A lysine stands out at the binding site of our target, a DUF7674 family protein from Burkholderiales. It projects from a helix among leucines and valines, offering a charged tip on a long, greasy stem, near a loop bearing adjacent aspartates.

The target sequence is: MMEEVHTIFLNNLTRIQAIHQAKVAAVQYWGDDIPLTVLFAELGRAIVSEFEKFSHEERAYVFDVVEQGMNSSDAVLSTAVATGLLEAISAKISKDPNLDRKLDSQLGTVSKKYLNDWSNWHTSK

The starting nanobody is: QVQLVESGGGLAKPGGSLRLSCVATGTISSNSYMGWYRQAPGKDRELVAEIFDESLVFYADSVKGRFTISRDDAKNAVYLQMSDLKSEDTAVYYCNIWRLSTNSDNWRLKNYWGQGTRVTVSS

The predicted pose of the binder on its target:
Amino acid sequence: MMEEVHTIFLNNLTRIQAIHQAKVAAVQYWGDDIPLTVLFAELGRAIVSEFEKFSHEERAYVFDVVEQGMNSSDAVLSTAVATGLLEAISAKISKDPNLDRKLDSQLGTVSKKYLNDWSNWHTSK
Amino acid sequence: QVQLVESGGGLAKPGGSLRLSCVATGTISSNSYMGWYRQAPGKDRELVAEIFDESLVFYADSVKGRFTISRDDAKNAVYLQMSDLKSEDTAVYYCNIWRLSTNSDNWRLKNYWGQGTRVTVSS
Repeated sequence: MMEEVHTIFLNNLTRIQAIHQAKVAAVQYWGDDIPLTVLFAELGRAIVSEFEKFSHEERAYVFDVVEQGMNSSDAVLSTAVATGLLEAISAKISKDPNLDRKLDSQLGTVSKKYLNDWSNWHTSK
Repeated sequence: QVQLVESGGGLAKPGGSLRLSCVATGTISSNSYMGWYRQAPGKDRELVAEIFDESLVFYADSVKGRFTISRDDAKNAVYLQMSDLKSEDTAVYYCNIWRLSTNSDNWRLKNYWGQGTRVTVSS
């Protein structure tokens, strides 16, 4: 079941308490019908906001789950992770070079490539 | 098309117990998150408990150890067993179901709320 892949991804991320709290807040803020990309953008912003509070193990886990989402054979999931979650991360860390460096070291290969390509597209205009 | 009906609220004494029930119309998929929220007068609505399955259950710190959430998919139901009730548990309790759904290429989070059941804890 293809619905299961999206649910598994969300379940894995929200095992981290701070990310679960962001999901709860988004559900209450955005009303009854929320695009997946909007939800994932809220989760991406929460990952940045809570990054320094995560343990080393939590950081590795979170970014491994993100990389698994980027490597998903389900294009709807991988697109939502890229355009929702990763772009929100990039936008939020662009104002903090030290945090940018730390988060960059946690990104998986596919995630990092996406953000580099996305950044080059915006700067080469 | 999902309608949620809560029951089991009422008046309780401190230290007492209540069991809230929520029954949904229509089929509830195993991919649904079921939960209870509450809103006390003058306060924001807060999560009390959420269950996806037995391996993924969340409780607010204020109710942990006192409340137990459970679900019965065959009955389209979610329950909240409330024990050791305190005056600060006084609120309207809302049943909530949410799930991911799709219409072709666009996944959305769908969110359903009940009308609420009042719980009052007083001497």

All structures and binding outcomes here are predicted, and none is measured. That lysine, target Lys23, starts out salt-bridged to Glu50 in the nanobody's CDR2 and resting against Trp98 in CDR3. Further along, CDR3 pairs backbone to backbone with the target loop from Asp32 to Leu36. Numbering runs sequentially along each chain, and edits are always in the nanobody.

We begin with Phe58→Gln + Lys110→Trp, and predicted affinity falls sharply. The pair removes a CDR2 ring from target His20 and a CDR3 salt bridge to target Asp33. The mutant cannot be placed reliably, so I can't say which change matters more.

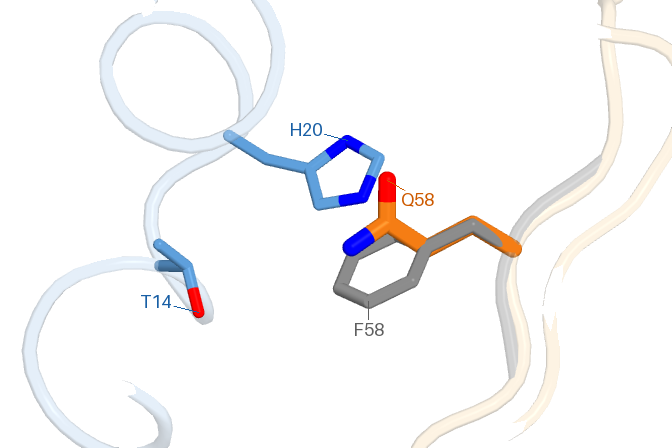
Phe58→Gln near target Thr14 and His20, overlaid on the earlier pose, with the old side chain gray, the new one orange and target residues blue. In every panel, a dashed line is a polar contact in that particular model; the text goes by what most predictions agree on, which may be fewer bonds.

Arg108→Tyr leaves predicted affinity about level. The CDR3 arginine lies along target Asp33, Ile34 and Pro35, with a salt bridge to Asp33 and a hydrogen bond to its backbone. Tyrosine merely leans on Asp33, which suggests those polar links are dispensable. The starting nanobody remains the working design.

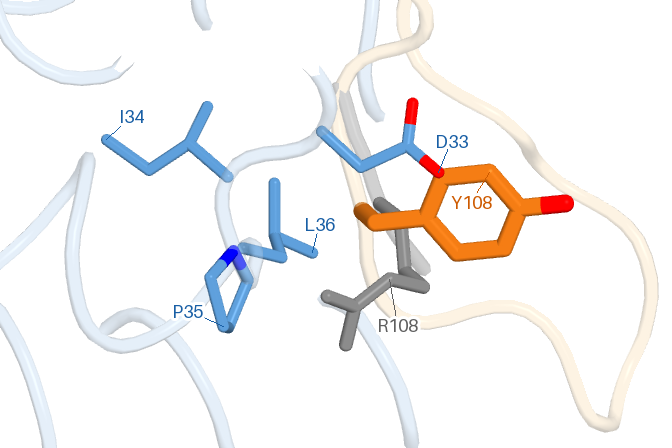
Arg108→Tyr beside target Asp33, Ile34 and Pro35.

With Leu109→Ser, predicted affinity rises, and this becomes the working design. The CDR3 leucine touches target Val27 and Ile34; serine gives up that packing but still hydrogen-bonds to the Ile34 backbone. Elsewhere, nanobody Tyr33 reaches target Thr14 and Lys23, and Trp98 reaches target Leu39, while Lys110 loses its salt bridge. The benefit may come from this wider resettling.

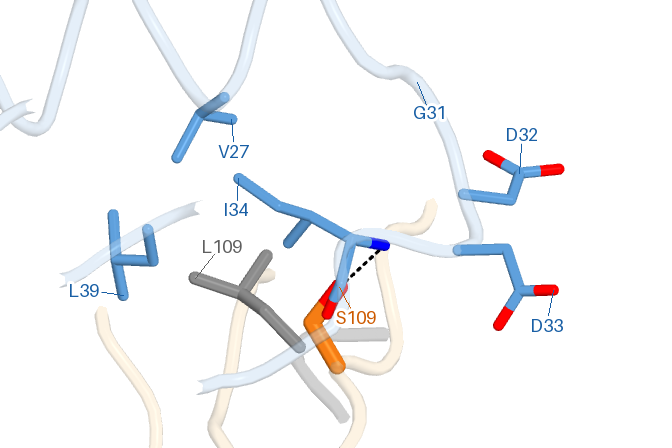
Leu109→Ser among target Val27, Ile34 and Leu39.

The Trp107→Met mutant is predicted to bind about as well as the working design, which stands. In CDR3, tryptophan covers target Leu36 and Val76, whereas methionine covers His6 and Leu36. Both make the backbone hydrogen bond to Leu36, so a flexible hydrophobic side chain seems an adequate substitute.

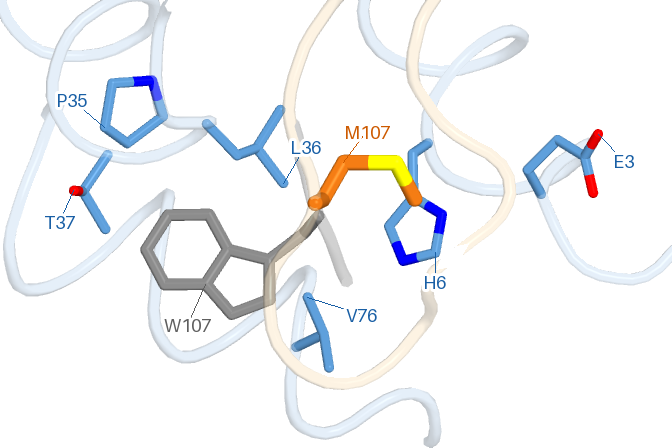
Trp107→Met with target His6, Leu36 and Val76.

Next comes Phe52→Thr, predicted to bind far worse. The CDR2 ring lies against target Thr7 and Asn11, and with threonine no convincing binding orientation emerges. A short, branched side chain probably cannot cover that stretch of helix.

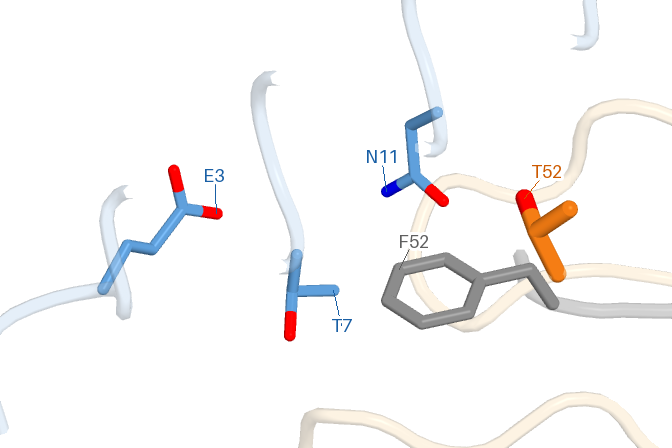
Phe52→Thr near target Glu3, Thr7 and Asn11.

For Leu56→Ala, predicted affinity falls steeply. Leucine in CDR2 spans target Asn11 and Arg15, which alanine only grazes. Hydrogen bonds from nanobody Tyr33 to target Asn11 and from framework Arg45 to target Gln28 also go, so the leucine may help seat the whole nanobody.

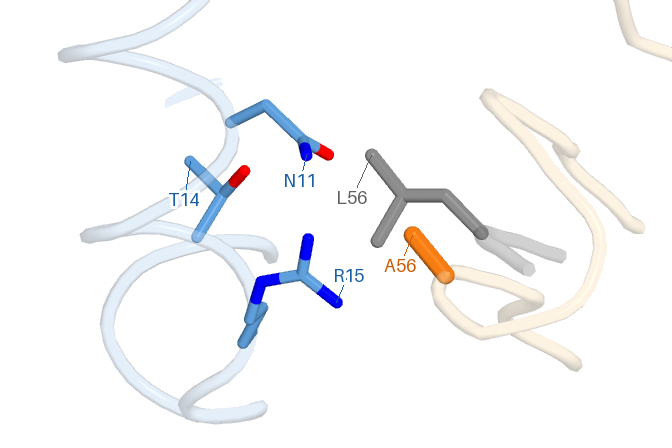
Leu56→Ala facing target Asn11, Thr14 and Arg15.

Glu50→Thr gives a mutant predicted to bind much worse. Glutamate hydrogen-bonds to target His20 and pairs with the charge of Lys23. Threonine is neutral and shorter, presumably unable to do both jobs, and the complex has no dependable modelled arrangement.

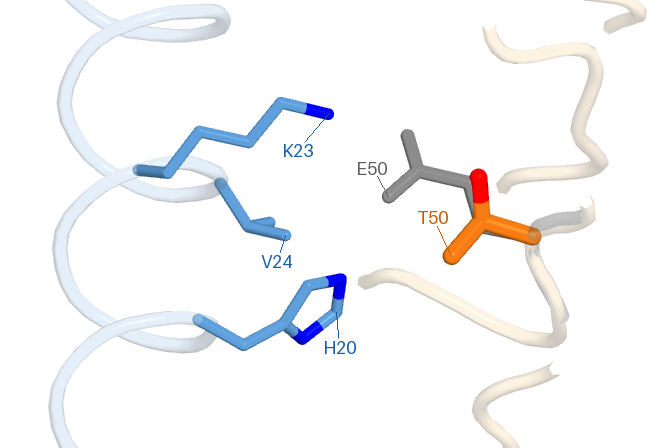
Glu50→Thr overlaid on the earlier pose, with target His20, Lys23 and Val24.

With Trp98→Gln + Ser104→Gly, predicted affinity falls a long way. Tryptophan fills the space among target Leu10, Lys23, Val27 and Leu39, while glutamine here hardly reaches Lys23. Ser104 only brushes target Val76, and glycine makes no lasting contact, though it could loosen CDR3. This mutant alone cannot separate lost packing from added flexibility.

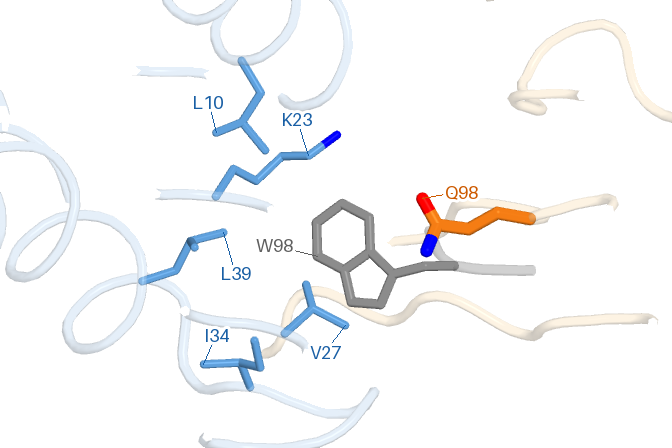
Trp98→Gln among target Leu10, Lys23, Val27 and Leu39.

Trp98→Gln + Arg108→Tyr is predicted to bind better, and both edits join Ser109 in the working design. This time Gln98 lies against target Lys23 and hydrogen-bonds to it, replacing broad hydrophobic contact with a polar one. Tyr108 gives up arginine's salt bridge and stretches across target Asp33, Ile34 and Pro35. Neither edit is tried alone on this background, so the credit belongs to the pair. Evidently the fate of glutamine at 98 depends on what accompanies it.

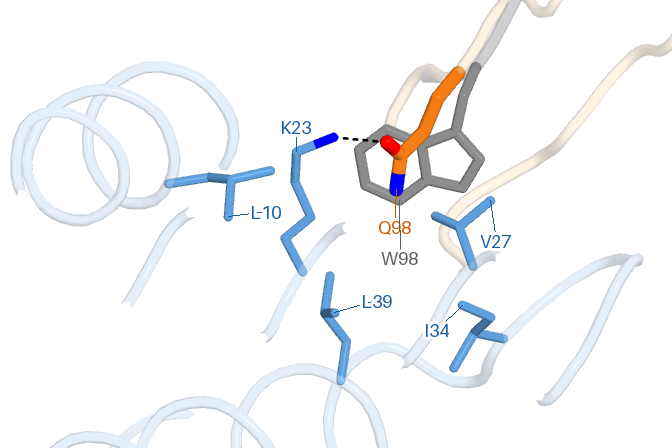
Trp98→Gln in this pairing, with target Leu10, Lys23, Val27 and Leu39.

After Asn111→Ser, predicted affinity falls markedly. The CDR3 asparagine sits against target Val27 and Asp32 and bonds to the Asp32 backbone. Serine still hydrogen-bonds to Asp32, but the nanobody shifts, its Tyr33 leaving target Thr14 and Lys23 and its Phe52 leaving target Asn11. I suspect asparagine helps hold the loop in register.

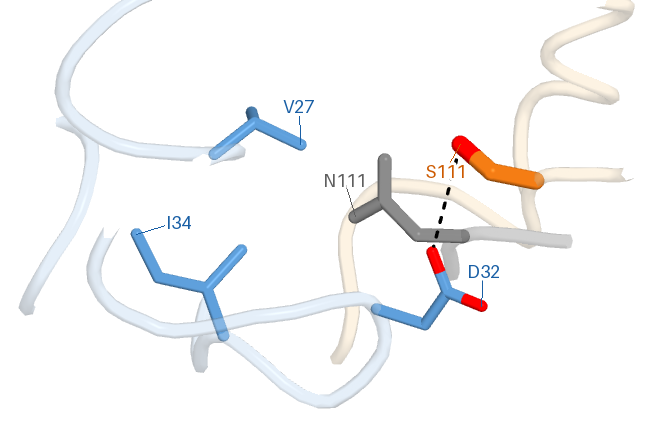
Asn111→Ser beside target Val27, Asp32 and Ile34.

Ser109→Leu restores the original residue, and predicted affinity rises, so leucine returns to the working design. It keeps the backbone pairing with target Ile34 and now also meets Lys23 and Leu39, both formerly touched by nanobody Trp98. Plausibly, leucine takes up room the tryptophan has vacated. That would explain why serine is preferred alongside Trp98 and leucine alongside Gln98, although position 108 has changed too.

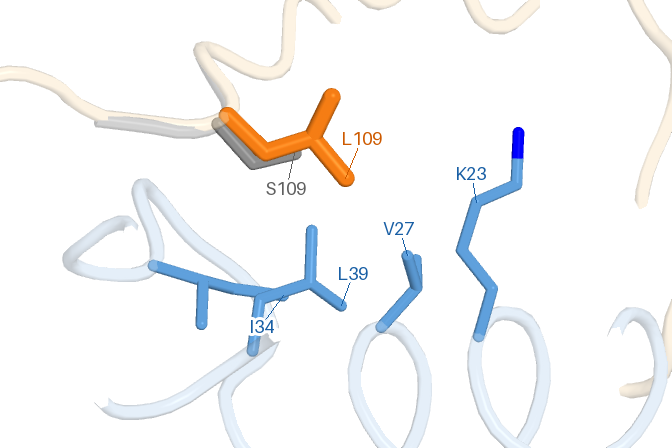
Ser109→Leu among target Lys23, Val27, Ile34 and Leu39.

Tyr108→Ile makes little difference to predicted affinity, and tyrosine stays. Isoleucine keeps contact with target Asp33 and Ile34 but misses Pro35, so covering the proline appears to be optional.

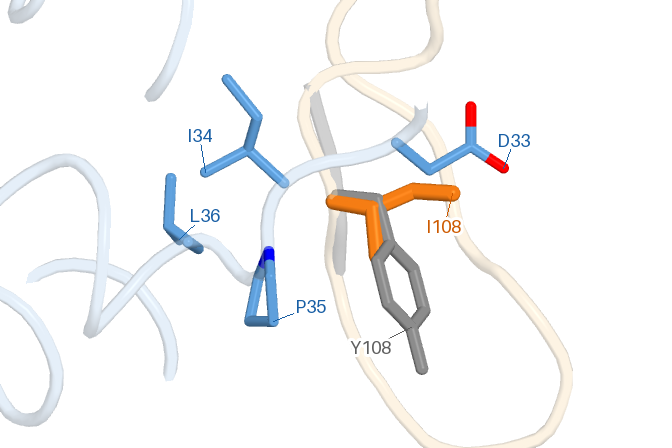
Tyr108→Ile along target Asp33, Ile34 and Pro35.

With Tyr108→Leu, predicted affinity holds steady, and the working design is unchanged. Leucine retains only target Asp33. Nanobody Thr102 picks up target His6 and Val76 as Trp107 lets go of His6. Position 108 looks tolerant of different shapes.

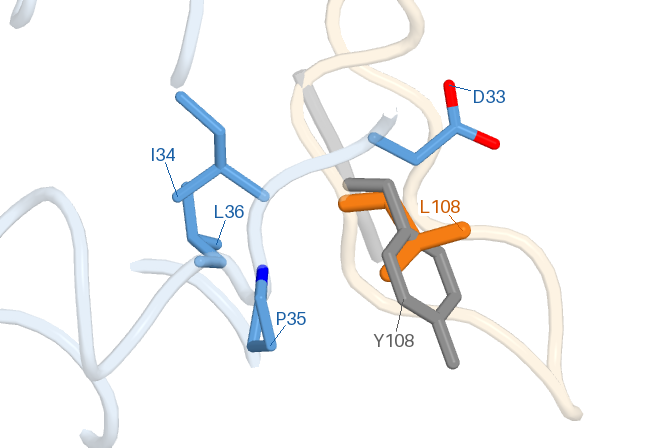
Tyr108→Leu along target Asp33, Ile34 and Pro35.

The CDR2 mutant Phe52→Asn + Phe58→Thr is predicted to bind far worse. Phe52 covers target Glu3, Thr7 and Asn11, whereas asparagine scarcely meets Asn11. Thr58 keeps target His20 but loses Thr14. New polar links, from nanobody Asp53 to target Asn11 and from Glu54 to target Arg15, apparently cannot compensate. The earlier threonine at 52 makes that position a suspect, but either edit could contribute.

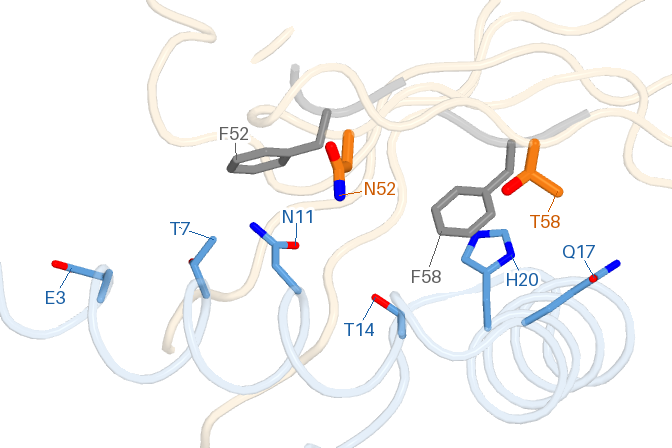
Phe52→Asn + Phe58→Thr facing target Thr7, Asn11, Thr14 and His20.

Phe52→Tyr is predicted to bind much as before, and phenylalanine is kept. Tyrosine loses target Glu3 but still lies over Thr7 and Asn11. Set beside the smaller replacements, this suggests that the aromatic ring is what counts.

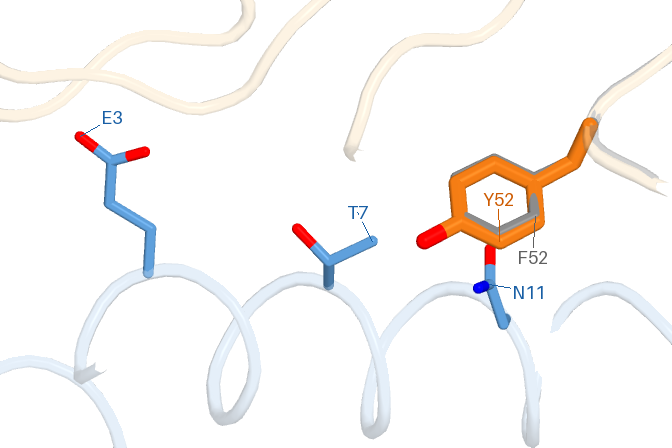
Phe52→Tyr near target Glu3, Thr7 and Asn11.

For Tyr33→Phe + Tyr108→Ser, predicted affinity falls. Without its hydroxyl, the CDR1 ring keeps target Leu10 but loses its hydrogen bond and packing with Asn11. Ser108 trades contact along the target loop for a hydrogen bond to Asp33. Either loss could be responsible, since the residues tolerated at 108 are all larger than serine.

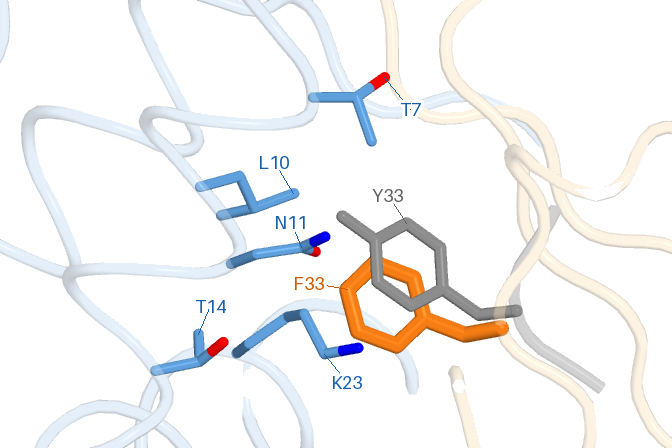
Tyr33→Phe with target Leu10, Asn11 and Thr14.

Leu100→Ile + Tyr108→Phe leaves predicted affinity essentially unchanged and is not carried forward. In CDR3, isoleucine keeps leucine's contacts with target His6 and Leu10 and adds Leu36. Phenylalanine covers target Asp33, Ile34 and Pro35 just as tyrosine does, suggesting that this hydroxyl adds little.

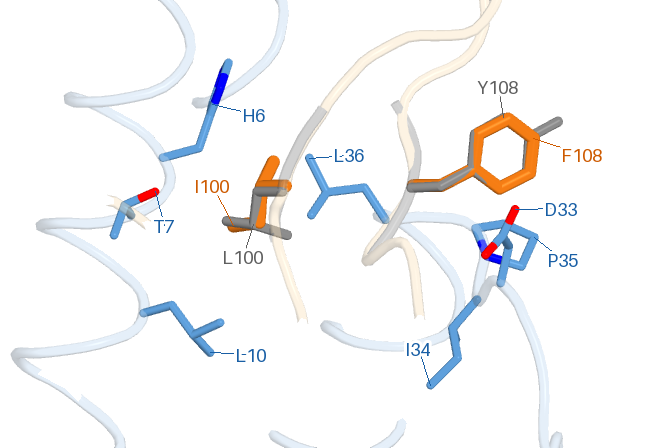
Leu100→Ile + Tyr108→Phe with target His6, Leu10 and the loop from Asp33 to Leu36.

The best design overall is therefore the working design reached with Ser109→Leu. It differs from the start only by Trp98→Gln + Arg108→Tyr, yet is predicted to bind far better, with a confidently modelled interface.

Its sequence is: QVQLVESGGGLAKPGGSLRLSCVATGTISSNSYMGWYRQAPGKDRELVAEIFDESLVFYADSVKGRFTISRDDAKNAVYLQMSDLKSEDTAVYYCNIQRLSTNSDNWYLKNYWGQGTRVTVSS

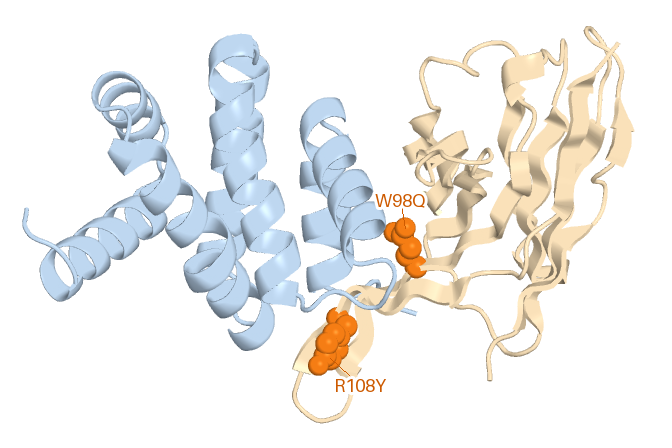
The whole final complex, with the target pale blue, the nanobody pale orange and the side chains from Trp98→Gln + Arg108→Tyr as orange spheres.

For this target, the predictions favor a binder that meets both sides of Lys23's character: an acid at nanobody position 50, which also engages target His20, and glutamine at 98 for hydrogen bonding, with leucine at 109 packed alongside. That glutamine is favored together with Tyr108, and the preference at 109 depends on its neighbors, so these positions are best chosen as a set. Against the target helix carrying Thr7, Asn11 and Arg15, the predictions favor an aromatic ring at 52 and leucine's bulk at 56. Tyr33 and Phe58 seem worth keeping, though the evidence comes only from paired edits.

Along the target's acidic loop, the favored arrangement keeps CDR3's backbone pairing and asparagine at 111, with room for methionine at 107 and various sizeable side chains at 108. What the predictions discourage is removing the acid at 50, shrinking 52, 56 or 111, or counting on new polar contacts to repay lost packing in CDR2.